Biochemist: The target is an AprI/Inh family metalloprotease inhibitor from Microvirga, or possibly one domain of it: MISKDDPGPPAPSAGPAHESPPGVFTAPKRASSFAGSWRATDSKGVSCTIHLSSVSSLDLYKASISKCASESLRNVNTWSFSPDRIVLFSRGSEIAQLSGTEASLRGTLGTSGLALTMTR

The starting antibody Fv, numbered sequentially along each chain, is: VH: EVHLVESGGALVKPGGSLKLSCAASGFSNGGPGMSWVRQTPDKRLEWVATIIGSGSSTYYPDSVKGQFTISRDNAKNTLYLQMSSLKSEDTAMYYCSIKDSGVKDYWGQGTSVTVSS VL: DVLMTQTPLSLPVSLGDQASISCKSSQSFEDLFGGNFFEWYLQKPGQSPKLLVYKVSSRVSGVPDRFSGSGSGTDFTLKISRVEAEDLGTYYCFQFELSKQAFGGGTKLEIK

The two are predicted to dock like this:
């Protein structure tokens, strides 16, 4: 098996001579970038599985919950996306706001103020 | 404790307009999702509108879409229903309601709207 | 639109009887994990409706365990194992999907 540590440095790619601009082009984030299954855990260690769907219900997207010990999270049914945050809703009531990356989101539960993390 | 008080119900002629209000108090966050539900004289219940907590998204059944407009003023903790082109089938008791995470359920006592010539 | 067909419309009982109320929806709103925002309400004369059961089978705190909700897909049932006088009134089923919310036509539970 060939090692990937081969010294091939080489060099370059990219460049202009060397790659001109570094990889500054990032695709705009979309709701679909956050779709899929997540593990949600609050600061007391209570966890749920949350599925964020990219199927819209008018201007919100559908969400589904399983394996959930949190009374506030277990009734989440929709979510919204904007460039700076994800919002989880139960029947139109805001449950949590989160921000971060497509693999790690952090925020708070709206009613309790507990910290909330979503990872995958 | 959460309290919901509807007001603005009246007797109106067909084709008229009316704006209902629902004063909400006693909840600890800035804005739960809120709904209007009506009960007709035959005791049927009918959902007529929902607005999310921020006010940015609204939902209606086809039967009232384009006729009713739900709105809210979060600074006043007040929900509104603007009704126009009223018809006799709009005669009902109008309730506002809140679903708190789906576990608690709050309804006001209703305000009566009668559409009659 | 969603149509909720609730039967019977009137249910006369004697105190202590079992009562059973059926509700059928024109389409299923089960989510990916089988969850469903389906509810039962009781309205007593002169009062607004009161939630008894949410998400098909979960009783609201304070609702006696003689109330039992069940169902899946499009077929749902509320059972009262031993009817008491405080249980009399009109029962409504309710299906929630953000833009498609609908009540059943009601079942009046009354003493025969």
């Amino acid at each position: 098996m060939i090692s990937k540590d081969d010294p091939g440095p080489p060099a370059p790619s990219a460049g202009p001579a060397h790659e001109s601009p570094p990889g500054v082009f990032t695709a705009p984030k979309r709701a679909s970038s956050f779709a899929g299954s997540w593990r949600a855990t609050d600061s007391k260690g209570v966890s749920c599985t949350i599925h964020l769907s990219s199927v819209s219900s008018l201007d919100l997207y559908k969400a589904s919950i399983s394996k959930c010990a949190s009374e506030s999270l277990r009734n989440v049914n929709t979510w919204s996306f904007s460039p700076d945050r994800i919002v989880l809703f139960s029947r139109g009531s805001e449950i949590a706001q989160l921000s971060g990356t497509e693999a790690s989101l952090r925020g708070t539960l709206g009613t309790s103020g507990l910290a909330l993390t979503m990872t995958r | 404790e959460v309290h919901l008080v509807e007001s603005g119900g009246a007797l109106v002629k067909p084709g008229g307009s009316l704006k209902l209000s629902c004063a909400a108090s006693g909840f600890s966050n800035g804005g739960p999702g809120m709904s209007w539900v009506r009960q007709t004289p035959d005791k049927r219940l009918e959902w007529v509108a929902t607005i999310i907590g921020s006010g940015s998204s609204t939902y209606y059944p086809d039967s009232v879409k384009g006729q009713f407009t739900i709105s809210r003023d979060n600074a006043k903790n007040t929900l509104y229903l603007q009704m126009s082109s009223l018809k006799s089938e709009d005669t009902a008791m109008y309730y506002c309601s809140i679903k708190d995470s789906g576990v608690k359920d709050y309804w006001g006592q209703g305000t009566s709207v009668t559409v009659s010539s | 639109d969603v149509l909720m067909t609730q039967t019977p419309l009137s249910l006369p009982v004697s105190l202590g009887d079992q009562a059973s109320i059926s509700c059928k929806s024109s389409q299923s709103f089960e989510d990916l994990f089988g969850g469903n925002f389906f509810e039962w309400y009781l309205q007593k004369p002169g009062q607004s409706p009161k939630l008894l059961v949410y998400k098909v089978s979960s009783r609201v705190s304070g609702v006696p365990d003689r109330f039992s909700g069940s169902g899946s897909g499009t077929d749902f049932t509320l059972k009262i194992s031993r009817v008491e006088a405080e249980d009399l009134g009109t029962y409504y089923c309710f299906q929630f999907e953000l833009s498609k919310q609908a009540f059943g036509g009601g079942t009046k539970l009354e003493i025969k």

Structural biologist: Every structure and outcome here is computed by a structural model, so the effects are likely but have not been verified by measurement.

Biochemist: The first round is H:Ser57Arg, with H: marking the binder's heavy chain and L: its light chain. What happens?

Structural biologist: Computed binding stays about level, so the starting sequence remains the working design. In CDR-H2, the serine hydrogen-bonds to the target's Asp59. Arginine bonds to that residue's backbone instead and lies against both it and the target's Leu60. Opposite charges might suggest a salt bridge, but none appears.

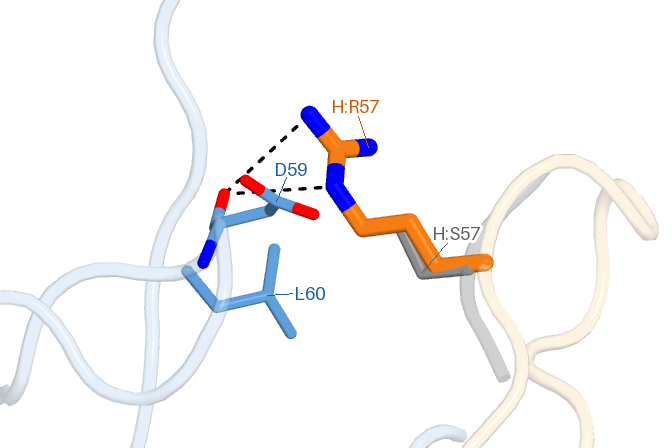
H:Ser57Arg near target Asp59 and Leu60, with the old side chain in gray, the new one in orange and target residues in blue. The close-ups each come from a single predicted structure, whose polar contacts are dashed; the text goes by what most predictions agree on, which may be fewer bonds.

Biochemist: What about H:Ser57Arg/L:Glu39Lys?

Structural biologist: Computed binding goes down sharply, and the pair is dropped. The model can no longer place the binder reliably. Since the arginine alone is tolerated, suspicion falls on the lysine. L:Glu39, in CDR-L1, forms a salt bridge with the target's Arg91, and reversing its charge probably turns attraction into repulsion.

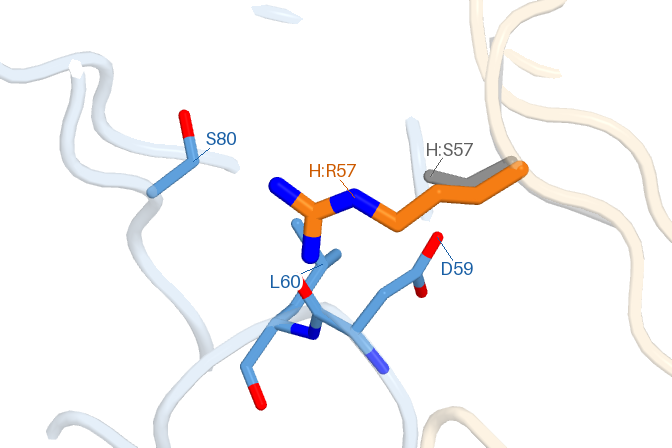
H:Ser57Arg, overlaid on the earlier design's pose, with target Asp59, Leu60 and Ser80.

Biochemist: And L:Glu39Gln/L:Phe96Tyr?

Structural biologist: Computed binding hardly moves, and neither edit is kept. Glutamine replaces the salt bridge to target Arg91 with a hydrogen bond. In CDR-L3, tyrosine rests against Arg91 as phenylalanine does and adds a hydrogen bond to its backbone. Nearby, L:Leu98 gains contact with target Thr78, and H:Lys99 no longer sits close to Arg91's like charge. So a neutral polar residue can serve at L:39, at least alongside this tyrosine.

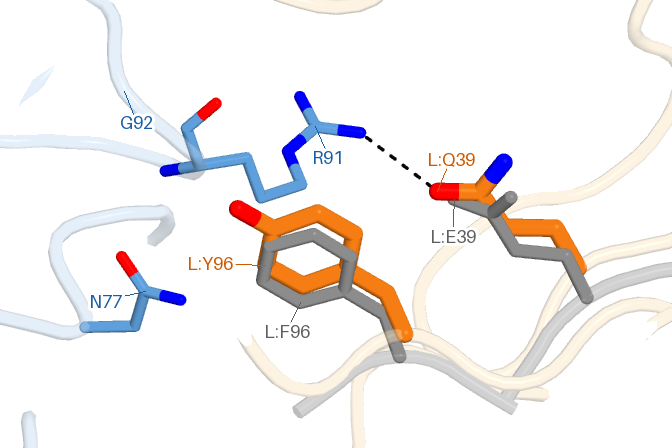
L:Glu39Gln/L:Phe96Tyr with target Asn77, Arg91 and Gly92.

Biochemist: How does L:Phe37Val fare?

Structural biologist: It is computed to be strongly unfavorable and is set aside. This CDR-L1 phenylalanine lies against the target's Asn75, Asn77 and Arg91, and with valine no dependable pose emerges. A broad ring suits flat amide and guanidinium groups, and a short branched side chain presumably cannot cover them.

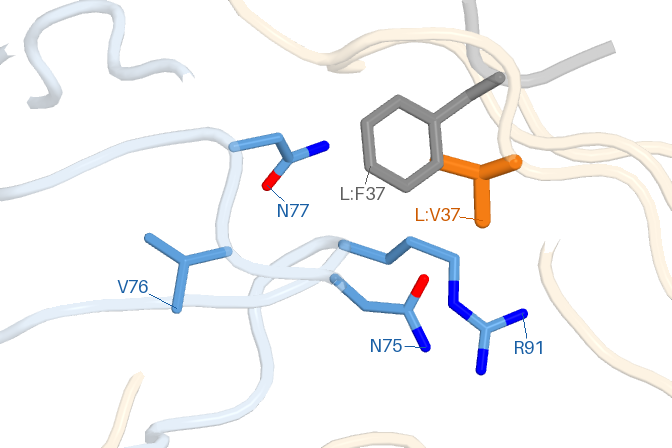
L:Phe37Val with target Asn75, Val76, Asn77 and Arg91.

Biochemist: What does H:Gly33Ser do?

Structural biologist: Computed binding goes down steeply, so glycine stays. This CDR-H1 residue hydrogen-bonds through its backbone to the target's Ser93, while the serine variant's placement is uncertain. Adding a side chain may disturb that close approach in the loop as it now stands, but the contacts don't establish the cause.

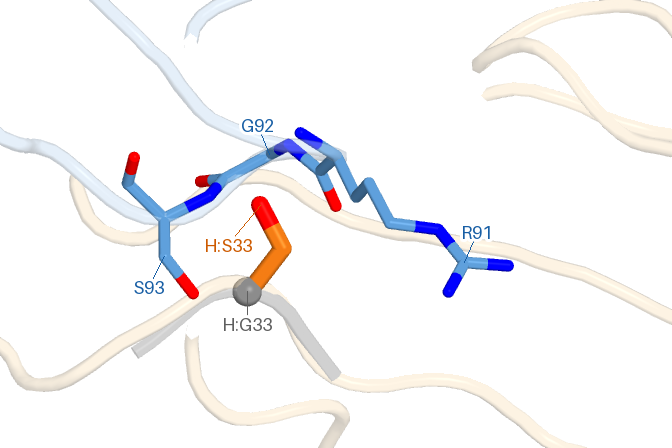
H:Gly33Ser, overlaid on the earlier design's pose, with target Arg91, Gly92 and Ser93.

Biochemist: And H:Ile52Thr?

Structural biologist: That is computed to be very unfavorable, and it is not kept. The isoleucine, in CDR-H2, nestles against the target's Phe89 and Gly92. With threonine the model finds no convincing arrangement. Threonine is also branched, but smaller and polar, so it probably makes a poor partner for that hydrophobic patch.

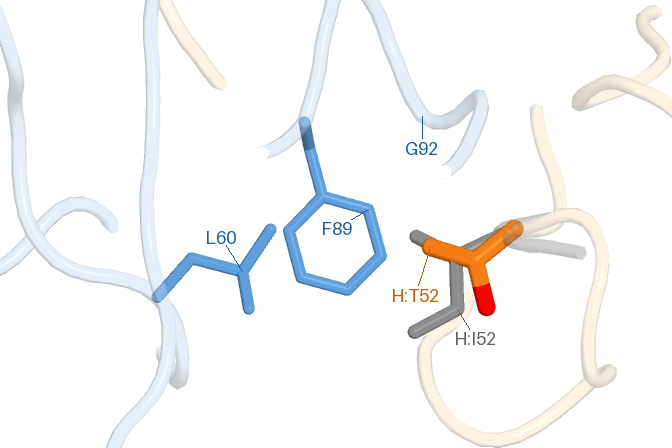
H:Ile52Thr, overlaid on the earlier design's pose, with target Leu60, Phe89 and Gly92.

Biochemist: What comes of L:Ser99Arg?

Structural biologist: Computed binding goes down a long way, leaving the working design unchanged. The small CDR-L3 serine sits against the target's Leu58, and the arginine variant has no trustworthy pose. My inference is that a long, charged side chain fits badly beside that leucine, even with the target's Asp59 next along the loop.

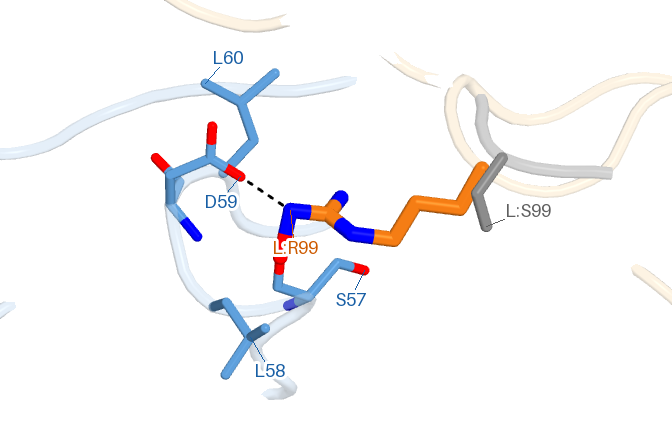
L:Ser99Arg with target Ser57, Leu58, Asp59 and Leu60.

Biochemist: Take L:Phe33Asp/L:Phe96Lys.

Structural biologist: The pair is computed to be highly unfavorable and is discarded. L:Phe33, in CDR-L1, covers the target's strand residues His51, Ser64, Ile65 and Ser66, while L:Phe96 leans on Arg91. After the edits, the binder's position is unresolved. Aspartate gives up a broad packing surface, and lysine could put a positive charge beside the arginine. Either might be responsible.

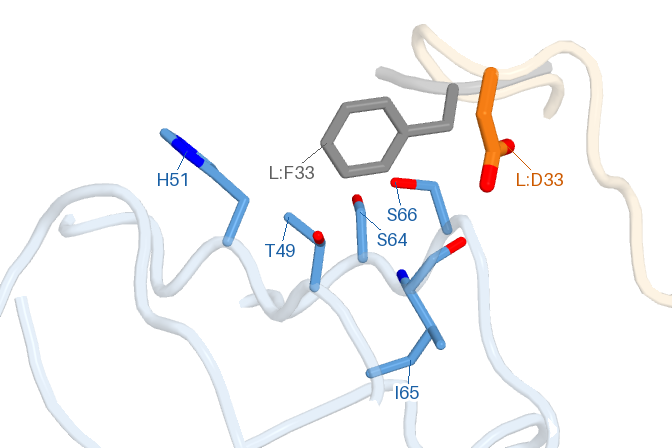
L:Phe33Asp, overlaid on the earlier design's pose, with target Thr49, His51, Ser64, Ile65 and Ser66.

Biochemist: How about L:Phe33Glu/L:Phe37Val?

Structural biologist: Computed binding goes down heavily, and both phenylalanines stay. The edits remove the ring over target His51 and the ring over target Asn75, Asn77 and Arg91, leaving no credible pose. L:Phe37Val does that by itself, so this round says little about the glutamate.

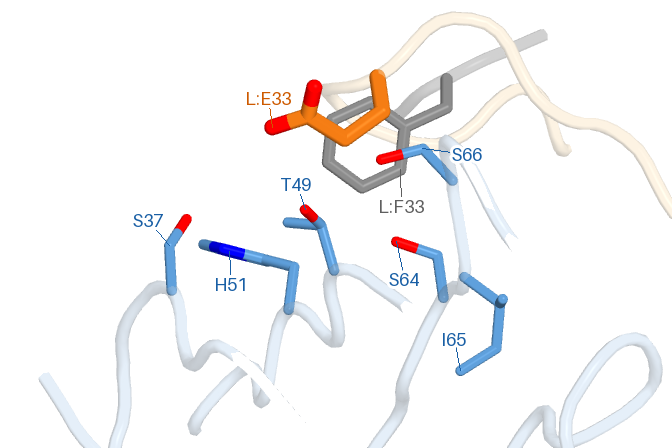
L:Phe33Glu with target Ser37, Thr49, His51, Ser64, Ile65 and Ser66.

Biochemist: What is the result of H:Pro32Leu?

Structural biologist: Computed binding goes up, and this becomes the working design. The CDR-H1 proline only grazes target Ser93, and leucine only grazes Gly92 and Ser93, so direct packing explains little. The gains are elsewhere: H:Gly31 forms a backbone-to-backbone hydrogen bond with target Glu94, and L:Tyr54 hydrogen-bonds to target Arg74. Proline restricts the backbone, so replacing it may let the loop settle against the target's strand.

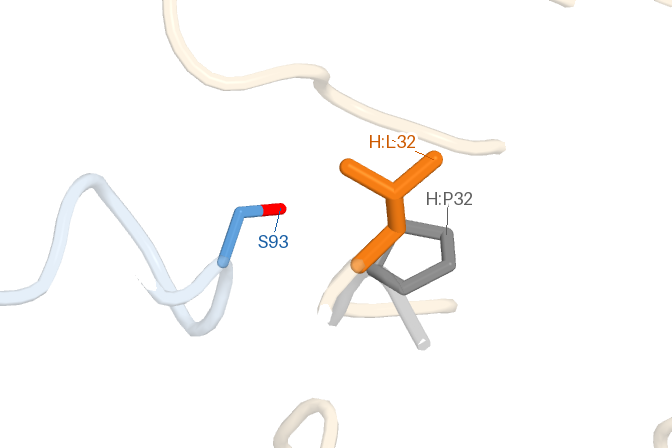
H:Pro32Leu with target Ser93.

Biochemist: On that design, what about H:Lys99Asn/L:Leu98Val?

Structural biologist: Computed binding is essentially unchanged, so neither is carried forward. In CDR-H3, asparagine keeps the lysine's packing on target Arg91 and its backbone bond to Ser93, without the like charge. In CDR-L3, valine touches target Ser57 where leucine touches Leu60.

Elsewhere, H:Ser101 and L:Tyr54 pick up contacts with target Asn75, and L:Glu97 makes a salt bridge with target Lys62. But Arg91 loses its hydrogen bonds to the backbones of H:Asp100 and H:Gly102, along with its packing against L:Phe37. The gains and losses may simply cancel.

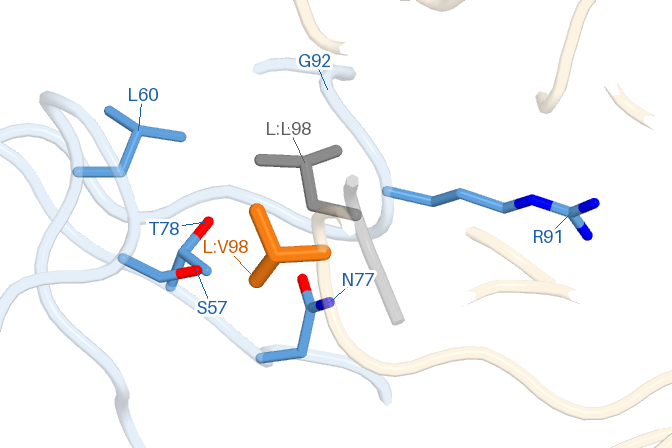
L:Leu98Val with target Ser57, Leu60, Asn77, Thr78, Arg91 and Gly92.

Biochemist: And L:Phe37Trp/L:Phe96Tyr?

Structural biologist: Together they are computed to be favorable, and both join the working design. The partners stay the same: tryptophan lies on target Asn75, Asn77 and Arg91, and tyrosine on Arg91. Around them, H:Tyr59 gains packing on target Leu60 but loses its hydrogen bond to Asp59. L:Glu97 trades a hydrogen bond to target Ser57 for a salt bridge with Lys62, and L:Leu98 reaches that same serine.

Larger aromatics plausibly cover the arginine and asparagines more fully. Neither edit appears alone in any round, though, so the credit belongs to the pair.

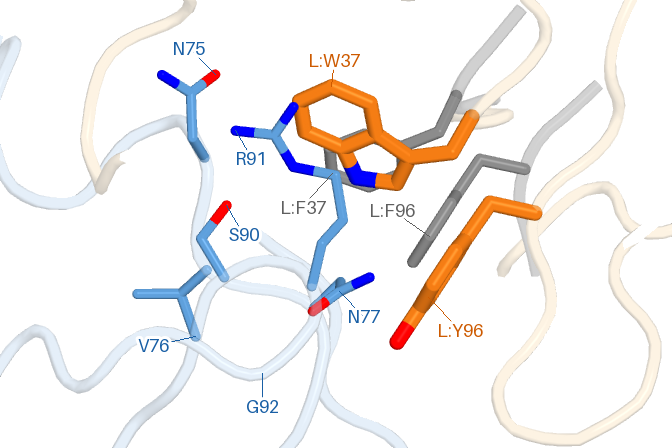
L:Phe37Trp/L:Phe96Tyr with target Asn75, Val76, Asn77, Ser90, Arg91 and Gly92.

Biochemist: What does L:Leu98Val do by itself now?

Structural biologist: Computed binding goes up, and the valine is kept. Leucine at this point presses on target Ser57, Leu60, Lys62 and Thr78, whereas valine just brushes Ser57 and Leu60. The salt bridge from L:Glu97 to Lys62 disappears, and L:Leu32 gains a backbone hydrogen bond to target Ser64.

The contacts don't readily explain the improvement. Perhaps a smaller side chain lets the light chain seat better. The same edit brings no net gain beside H:Lys99Asn on the earlier design, so its benefit may depend on its surroundings.

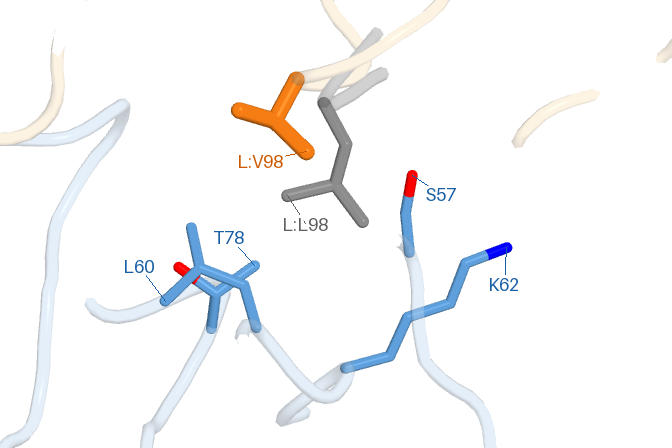
L:Leu98Val with target Ser57, Leu60, Lys62 and Thr78.

Biochemist: How does H:Gly33Ser/H:Ser101Ile turn out?

Structural biologist: Computed binding holds about steady, and the working design stands. H:Ser33 keeps the backbone bond to target Ser93, packs on Gly92 and Ser93, and bonds to the backbone of Arg91. However, the backbone pairing of both H:33 and H:Gly53 with Gly92 is lost. In CDR-H3, isoleucine retains the serine's contact with target Ile95, adds Ser93, and bonds through its backbone to Asn75. H:Tyr59 shifts from target Ser57 to Asp59, and L:Glu97 regains its bond to that serine.

Serine at H:33 is therefore tolerated here, unlike in the starting design. The edits kept since then, or the accompanying isoleucine, could account for the difference.

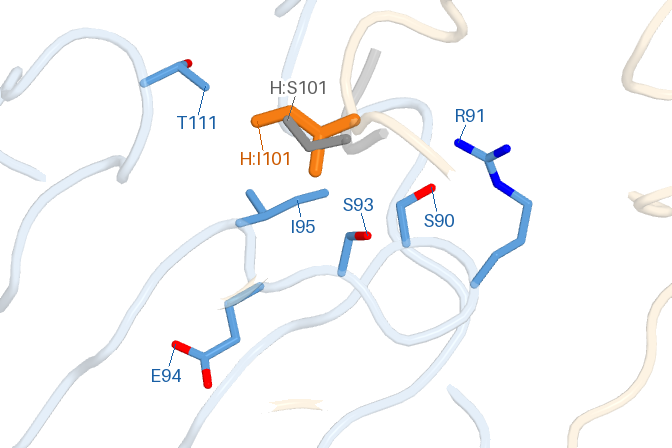
H:Ser101Ile with target Ser90, Arg91, Ser93, Glu94, Ile95 and Thr111.

Biochemist: Which design comes out best overall?

Structural biologist: The one carrying H:Pro32Leu/L:Phe37Trp/L:Phe96Tyr/L:Leu98Val. Its computed binding is far above that of the start, and its interface is predicted with confidence. The sequence is: VH: EVHLVESGGALVKPGGSLKLSCAASGFSNGGLGMSWVRQTPDKRLEWVATIIGSGSSTYYPDSVKGQFTISRDNAKNTLYLQMSSLKSEDTAMYYCSIKDSGVKDYWGQGTSVTVSS VL: DVLMTQTPLSLPVSLGDQASISCKSSQSFEDLFGGNWFEWYLQKPGQSPKLLVYKVSSRVSGVPDRFSGSGSGTDFTLKISRVEAEDLGTYYCFQYEVSKQAFGGGTKLEIK

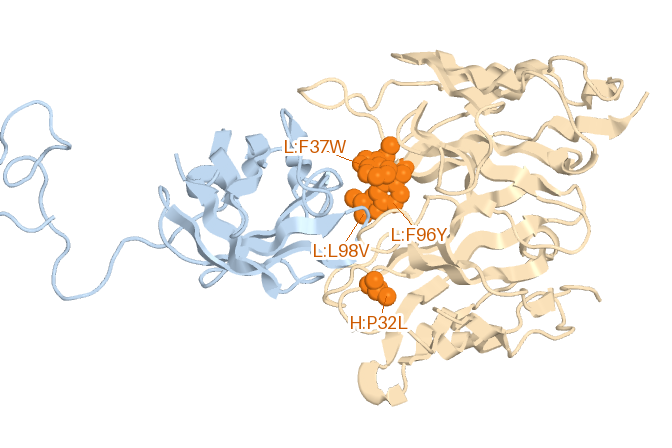
The whole final complex, with the target in pale blue, the binder in pale orange and side chains that differ from the start as orange spheres.

Biochemist: So what does this target want from a binder?

Structural biologist: The predictions favor building around its Arg91. That means aromatics at L:37 and L:96, with tryptophan and tyrosine the best pair tried, and glutamate at L:39, where glutamine may also serve. The target's stretch from Arg91 to Glu94 takes hydrogen bonds from the heavy chain's backbone, with glycines at H:31, H:33 and H:53, and leucine preferred over proline at H:32.

Around that core, they favor hydrophobic H:Ile52 against target Phe89, and compact residues at L:98 and L:99 by the target's Ser57 to Leu60 loop. The ring of L:Phe33 over target His51 and Ser64 to Ser66 looks worth keeping, though it is never changed alone.

They disfavor lysine at L:39, shrinking L:37 to valine, polar threonine at H:52, arginine at L:99, and charged residues replacing the rings at L:33 and L:96 together. Serine at H:33 is risky and depends on the rest of the design.